Client: My target is BCTnown, from Gammaproteobacteria: MSLTKITEAKISALFNETGAFYAFSQKQLNEKKVDGVKYASLGGGLICPLSEAEKVNIGINTIYKNGIQEDIEINGIEGIIKRELFNYECFYTGEIDDCVDALESYEITQEEILAVFLKLRPTVDV

My starting nanobody, numbered sequentially like the target, is: QVQLVESGGGLVQAGGSLRLSCAASGFELNKADFHWYRQAPGKEREWVAAINWKNGKTHYADSVKGRFTISRDNAKNTVYLQMNSLKPEDTAVYYCNVKIRLYGGPYLDYWGQGTQVTVSS

The two are predicted to dock like this:
Amino acid sequence: MSLTKITEAKISALFNETGAFYAFSQKQLNEKKVDGVKYASLGGGLICPLSEAEKVNIGINTIYKNGIQEDIEINGIEGIIKRELFNYECFYTGEIDDCVDALESYEITQEEILAVFLKLRPTVDV
Amino acid sequence: QVQLVESGGGLVQAGGSLRLSCAASGFELNKADFHWYRQAPGKEREWVAAINWKNGKTHYADSVKGRFTISRDNAKNTVYLQMNSLKPEDTAVYYCNVKIRLYGGPYLDYWGQGTQVTVSS
């Protein structure tokens, strides 16, 4: 079970409730905006009605914080590290940098990731 | 919503070539790490190739190095896998995968539905 699958329904519901959407061009923005509504850009292409900006920001942060906690409860810290080490092919490249970046939001340290990497490396067929 | 749609699969004779496409939407292509994976019948899914969004650096599994080339076209929001000198061992369903961080949140990964490649001897 991926973090995407844990969180996607809740993110969609938040966007539907608040009118938030992603737009990565002026054309996309024009297609999705509603006349008479003032919009805010929250960064990274995320657009929402100005009046909803705080709710969207808080809601996204809460949904992902809760989703990460649920992932940890289901899979455990070592299980998540192993998943991402394979997900980013760290055993093939010999580098863990992408895995470290991916797990920053889990507050899992480079030291923890390296420990699991070194533990598992002798058992992995590359 | 993030969406990936693969195309370009088919039947080809050994030694031939195919070009797979992965059409992406719902994110900025130049901020996403793309991977190709494949799964042959009765085998675990295996990684094939990757392209890094920050520097465009590419990586390949040893089994395909020198024969396959991953590339991207940001204007078309499309990632490609050029497969040359195809072998029967390359027969598999090929999946596009993206790893991306939206709005400064966590990294999320998304998968396409896959496209079948069959290489006959």
């Amino acid at each position: 079970m991926s973090l995407t699958k844990i969180t996607e329904a809740k993110i969609s519901a938040l966007f539907n409730e608040t009118g938030a959407f992603y737009a990565f061009s002026q054309k996309q923005l024009n297609e999705k905006k509603v006349d008479g509504v003032k919009y805010a850009s929250l960064g990274g292409g995320l657009i929402c009605p100005l009046s909803e900006a705080e709710k969207v920001n808080i809601g996204i942060n809460t949904i992902y914080k809760n989703g990460i906690q649920e992932d940890i409860e289901i899979n455990g810290i070592e299980g998540i590290i192993k998943r991402e080490l394979f997900n980013y092919e760290c055993f093939y490249t010999g580098e863990i940098d992408d895995c470290v970046d991916a797990l920053e939001s889990y507050e899992i340290t480079q030291e923890e990731i390296l420990a699991v990497f070194l533990k598992l490396r002798p058992t992995v067929d590359v | 919503q993030v969406q990936l749609v693969e195309s370009g699969g088919g039947l080809v004779q050994a030694g031939g070539s195919l070009r797979l496409s992965c059409a992406a939407s719902g994110f900025e292509l130049n901020k996403a790490d793309f991977h190709w994976y494949r799964q042959a019948p009765g085998k675990e899914r295996e990684w094939v190739a990757a392209i890094n969004w920050k520097n465009g650096k590419t990586h390949y599994a040893d089994s395909v190095k020198g024969r396959f080339t991953i590339s991207r076209d940001n204007a078309k929001n499309t990632v490609y896998l050029q497969m040359n000198s195809l072998k029967p061992e390359d027969t598999a369903v090929y999946y596009c995968n993206v790893k991306i961080r939206l709005y400064g949140g966590p990294y999320l990964d998304y998968w396409g539905q896959g496209t079948q490649v069959t290489v006959s001897s």

Where does it sit?

Consultant: Its CDR3 loop covers a largely hydrophobic surface including target Leu3, Tyr22, Leu46, Ile60 and Tyr64. CDR1 and CDR2 approach the target's acidic Asp98 and Asp101, while the framework meets target Glu89 and Tyr92. All structures and outcomes here are computed, not measured.

Client: Is R101K with L108E harmful or helpful?

Consultant: Harmful, the prediction suggests. Binder Arg101 gives up its salt bridge to target Glu104, and Leu108 its packing against target Leu3, Thr4 and Tyr64. Neither replacement finds a steady partner, and the nanobody shifts. The starting sequence remains the working design.

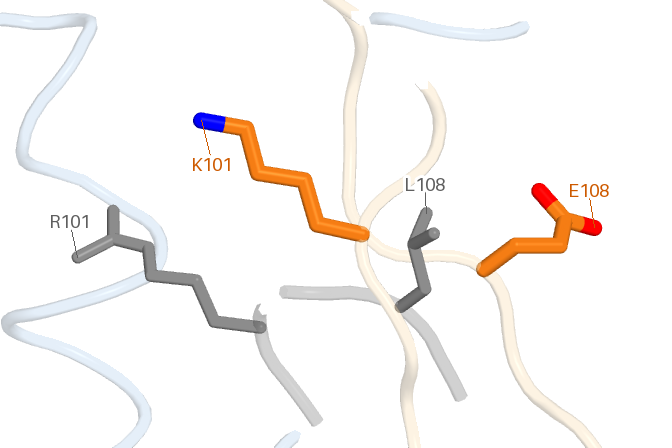
L108E and R101K, with the old binder overlaid on the new pose, old side chains gray and new ones orange; target residues, blue in close-ups, are too distant to appear. In every panel, a dashed line is a polar contact in that particular model; only those that persist from model to model count as bonds in the text.

Client: What's the binding outcome of G26L, L102Y and Y103L?

Consultant: A large predicted reduction. Originally, binder Leu102 rests on target Tyr22, while binder Tyr103 lies against target Leu42, Gly43, Leu46 and Ile60 and hydrogen-bonds to Asn57. Leucine lacks that ring and hydroxyl, but the candidate cannot be placed reliably, so the cause is uncertain.

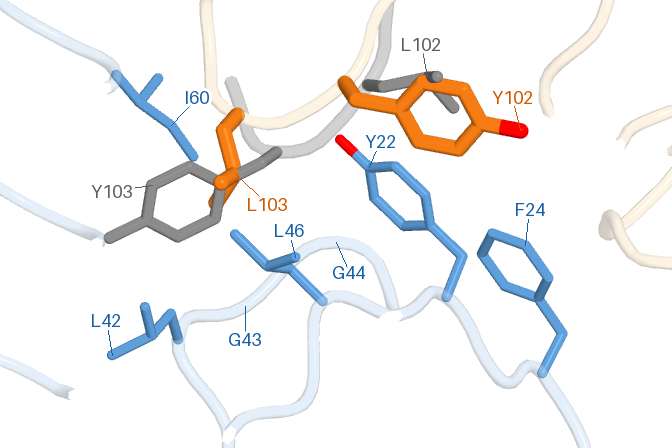
Y103L and L102Y with target Tyr22, Leu42, Leu46 and Ile60.

Client: Characterise the effect of F27M, E28R and Y103F.

Consultant: Unfavourable: predicted binding suffers. Beforehand, binder Glu28 leans on target Phe24, which binder Phe27 only grazes. The swaps reverse a charge there and remove the hydroxyl that binder Tyr103 can offer target Asn57. With no trustworthy pose, I can't separate those effects.

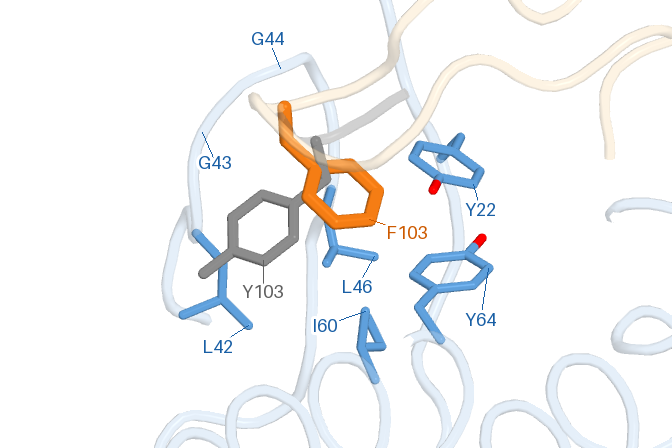
Y103F with target Tyr22, Leu46, Ile60 and Tyr64.

Client: Explain what G26N with R101K does to binding.

Consultant: It leaves predicted binding about unchanged, so neither swap is kept. Binder Gly26 hardly reaches target Phe24, whereas asparagine hydrogen-bonds to target Lys32. That may offset losing the bridge to target Glu104 and binder Tyr37's bond to the target Asn87 backbone.

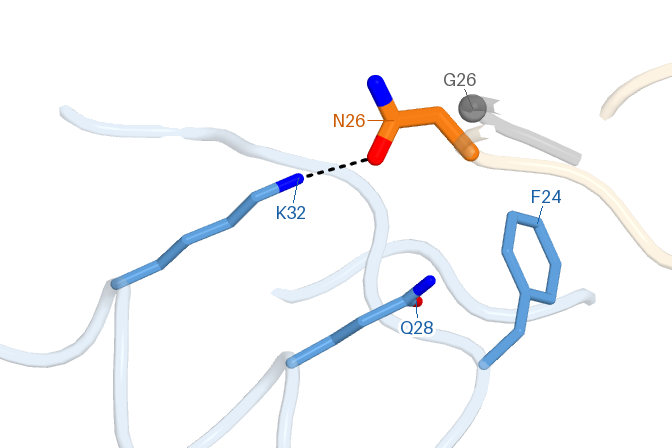
G26N with target Phe24, Gln28 and Lys32.

Client: Do K99N, L102I and Y110W help or harm?

Consultant: They harm considerably, by prediction. Binder Lys99 lies along target Asn87 and Tyr88 and hydrogen-bonds to the former's backbone, which asparagine may be too short to do. The other swaps reshape side chains touching target Tyr22 and Thr4, and no dependable pose emerges.

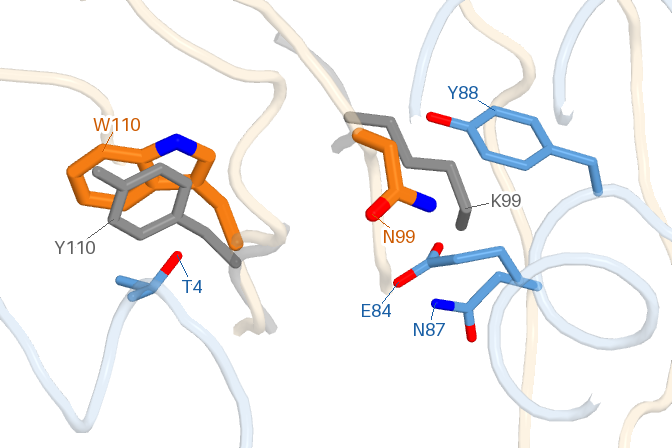
K99N and Y110W with target Thr4, Glu84, Asn87 and Tyr88.

Client: What comes of E28L, K54W and P106W?

Consultant: A steep drop in modelled binding, with the placement unresolved. Tryptophan cannot reproduce binder Lys54's salt bridge to target Asp101, and it may be too bulky where binder Pro106 fits against target Leu3 and Tyr64.

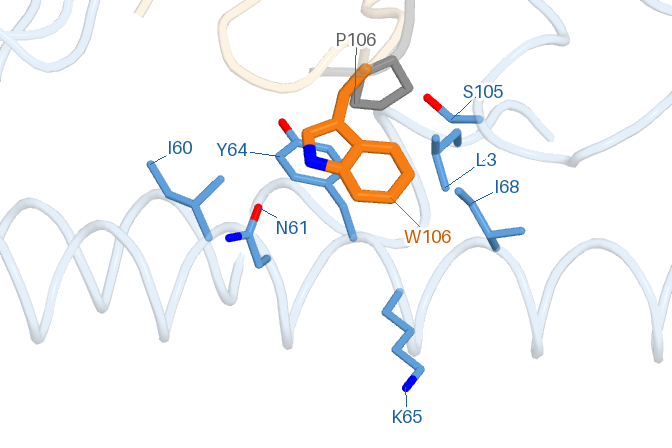
P106W with target Leu3, Ile60, Tyr64 and Ile68.

Client: How would you characterise R101K, L108E and D109S?

Consultant: Favourable: predicted binding improves, and this becomes the working design. Binder Asp109's backbone bond to target Thr4 disappears, and binder Glu108 now hydrogen-bonds to that threonine. The new Lys101 and Ser109 have no steady partners. The nanobody shifts, bringing its Gln1 to target Gln28, and its Val2 and Phe27 to target Phe24. Only D109S distinguishes this from the first candidate, so it makes the difference in this combination, perhaps by removing a negative charge beside the new glutamate.

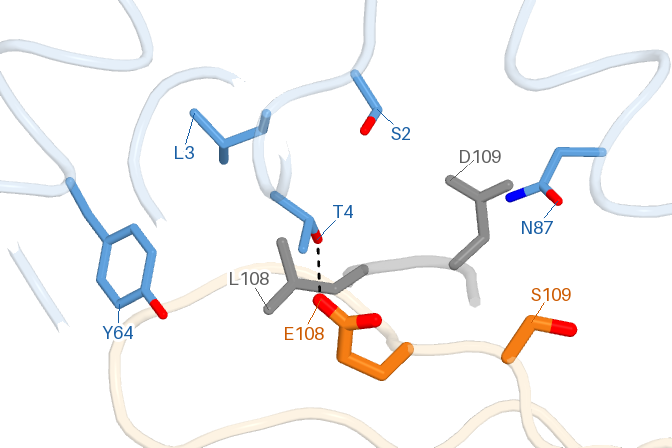
L108E and D109S with target Leu3, Thr4, Tyr64 and Asn87.

Client: What do D33R, K99L and E108Y do to binding?

Consultant: They are predicted to impair it severely, leaving no credible pose. Arginine should suit target Asp98 better than binder Asp33 does. However, leucine cannot make binder Lys99's side-chain bond to target Asn87, and tyrosine may disturb the contact with target Thr4.

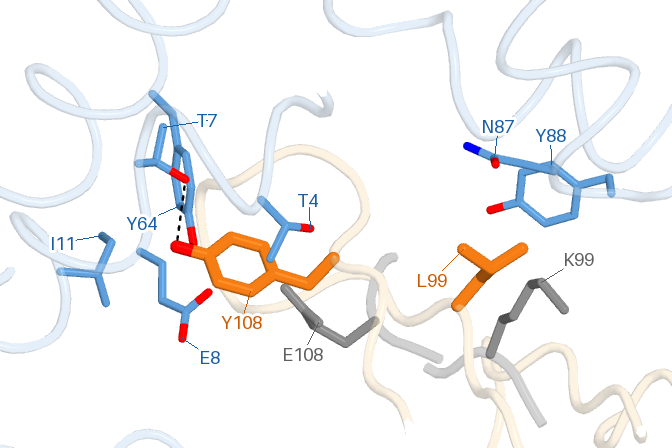
K99L and E108Y with target Thr4, Tyr64, Asn87 and Tyr88.

Client: Is G104L with P106T harmful or helpful?

Consultant: Very harmful, the model indicates. Binder Leu104 packs against target Ile60, Asn61 and Tyr64, a surface glycine only skims, while binder Thr106 keeps proline's contact with target Tyr64 but loses Leu3. Backbone bonds to target Phe24 and Tyr22 and the bridge to Asp101 also go, suggesting that the local packing costs fit elsewhere.

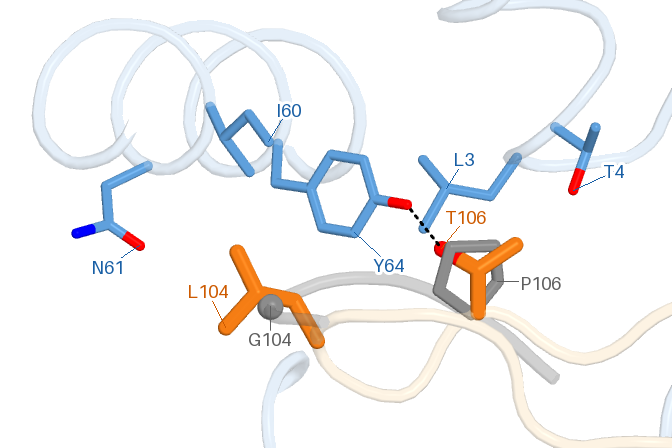
P106T and G104L with target Leu3, Ile60, Asn61 and Tyr64.

Client: What's the outcome of E28L, Y103I and G104M?

Consultant: A reduction in expected binding. Binder Ile103 reaches only target Gly43 and Gly44, losing tyrosine's broad hydrophobic contact and its hydrogen bonds. Binder Met104 touches target Ile60, apparently without compensating. Binder position 28 has no steady contact either way.

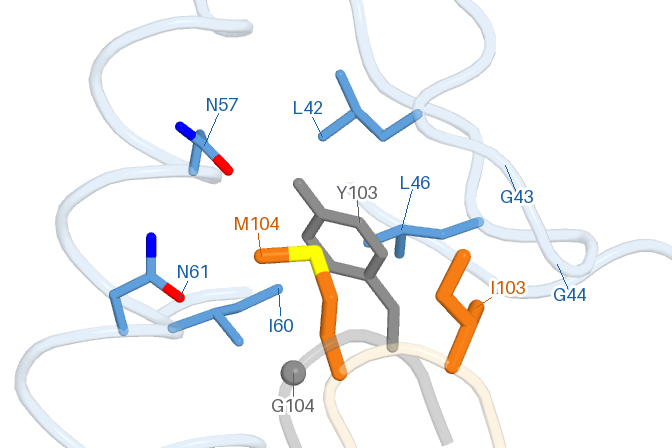
Y103I and G104M with target Gly43, Gly44, Leu46 and Ile60.

Client: Characterise K57Y, H59T and E108Y.

Consultant: Strongly unfavourable: computed binding suffers. In the working design, binder His59 rests on target Thr93 and hydrogen-bonds to Glu95, which binder Lys57 brushes. Removing a positive charge and shortening histidine may suit that acidic spot poorly, and the bond to target Thr4 is also at risk. The new pose is too uncertain to tell.

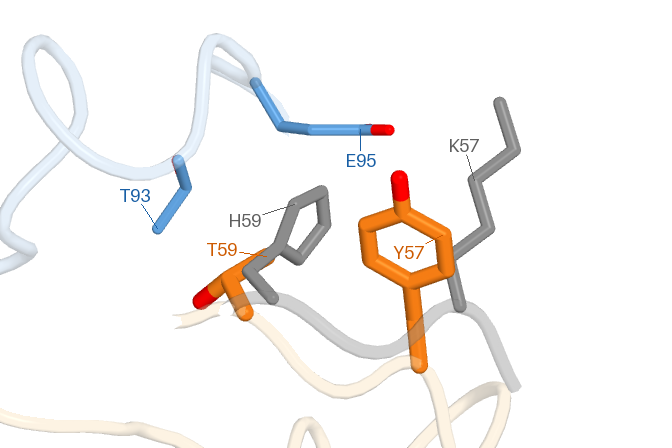
H59T and K57Y with target Thr93 and Glu95.

Client: Explain what G26N with L102G does.

Consultant: It greatly enhances predicted binding, and both swaps join the working design. Binder position 26 trades a backbone bond with target Phe24 for a hydrogen bond to Gln28, and binder Gly102 gives up leucine's contact with target Tyr22. The nanobody resettles: its Gln1, Val2 and Phe27 contacts go, while its Trp47, Asn52 and Lys101 gain target Thr93, Asp98 and Asp101, respectively. Glycine's flexibility may allow this, but neither swap is tested alone.

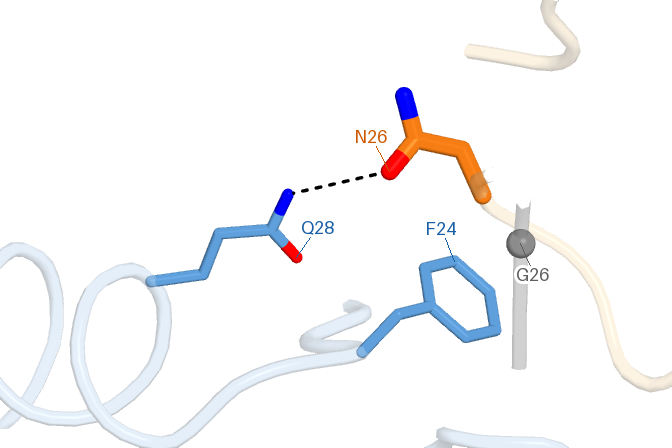
G26N with target Phe24 and Gln28, the old binder overlaid on the new pose.

Client: Does N52R with Y103N harm or help?

Consultant: It harms, according to the prediction. Binder Arg52 turns a hydrogen bond with target Asp98 into a salt bridge, but binder Lys54 loses its bridge to target Asp101. Binder Tyr103 now covers target Ile60, Asn61 and Tyr64; asparagine keeps only the last and bonds to target Tyr22. It may be too small and polar for that patch.

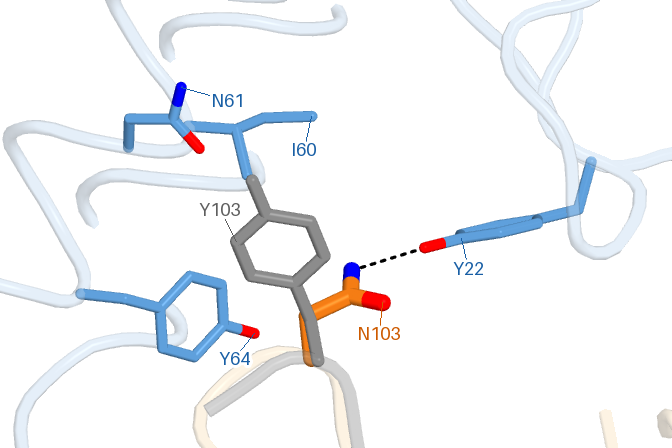
Y103N with target Tyr22, Ile60, Asn61 and Tyr64.

Client: What results from D33N, H59R and P106S?

Consultant: A large loss of predicted binding, without a convincing pose. Binder Pro106 nestles against target Leu3, Glu84 and Tyr106, and serine may loosen both packing and loop. Still, the swaps near target Asp98 and Glu95 could contribute.

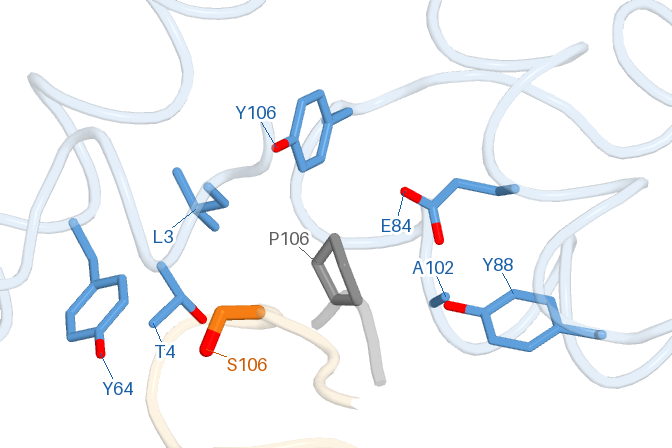
P106S with target Leu3, Glu84 and Tyr106, the candidate overlaid on the earlier pose.

Client: Characterise the effect of K31S, D33R and Y103M.

Consultant: Favourable: modelled binding improves, and all three are kept. Binder Arg33 replaces a like-charge pairing with a salt bridge to target Asp98. Flexible, nonpolar Met103 gives up tyrosine's bond to target Asn61 but spreads across target Tyr22, Leu46, Ile60 and Tyr64. These gains plausibly outweigh the polar contacts lost by binder Asn52 and Lys54. Binder position 31 has no steady partner before or after, and no single swap can take the credit.

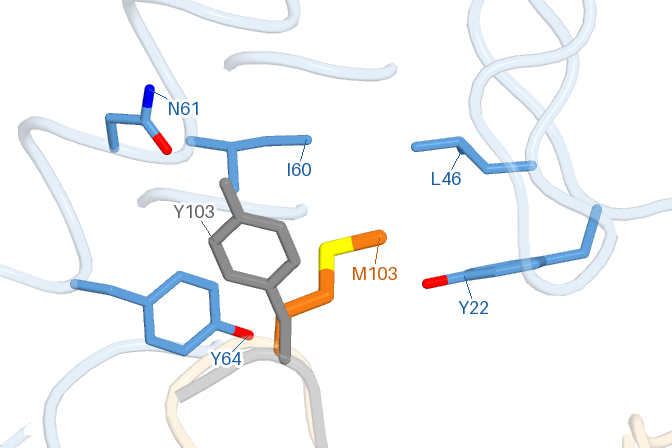
Y103M with target Tyr22, Leu46, Ile60 and Tyr64.

Client: Which design is best overall?

Consultant: That one, predicted to bind far better than the start. It carries G26N, K31S, D33R, R101K, L102G, Y103M, L108E and D109S: QVQLVESGGGLVQAGGSLRLSCAASNFELNSARFHWYRQAPGKEREWVAAINWKNGKTHYADSVKGRFTISRDNAKNTVYLQMNSLKPEDTAVYYCNVKIKGMGGPYESYWGQGTQVTVSS

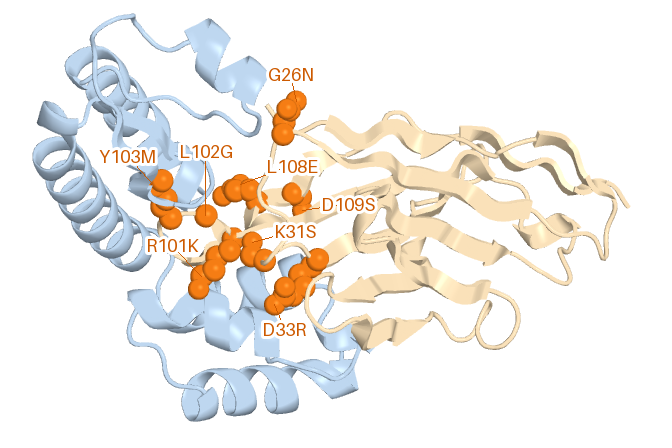
The whole final complex, target pale blue and binder pale orange, with changed side chains as orange spheres.

Client: So what does this target want from a binder?

Consultant: The predictions favour positive side chains facing its acidic stretch: binder Arg33, Lys57 and Lys101 pair with target Asp98, Glu95 and Asp101. Its hydrophobic patch suits methionine or tyrosine at binder position 103. Polar binder Asn26 and Glu108 supply hydrogen bonds to target Gln28 and Thr4, accompanied by small residues at binder positions 102 and 109. Binder Trp47 and Tyr107 provide aromatic packing, though neither is varied.

The predictions also favour keeping binder His59, Lys99, Gly104 and Pro106, and avoiding leucine, isoleucine, phenylalanine or asparagine at 103 and tyrosine at 108. Those cautions come from combined swaps, and context matters: D33R and L108E each appear in both a predicted gain and a predicted loss.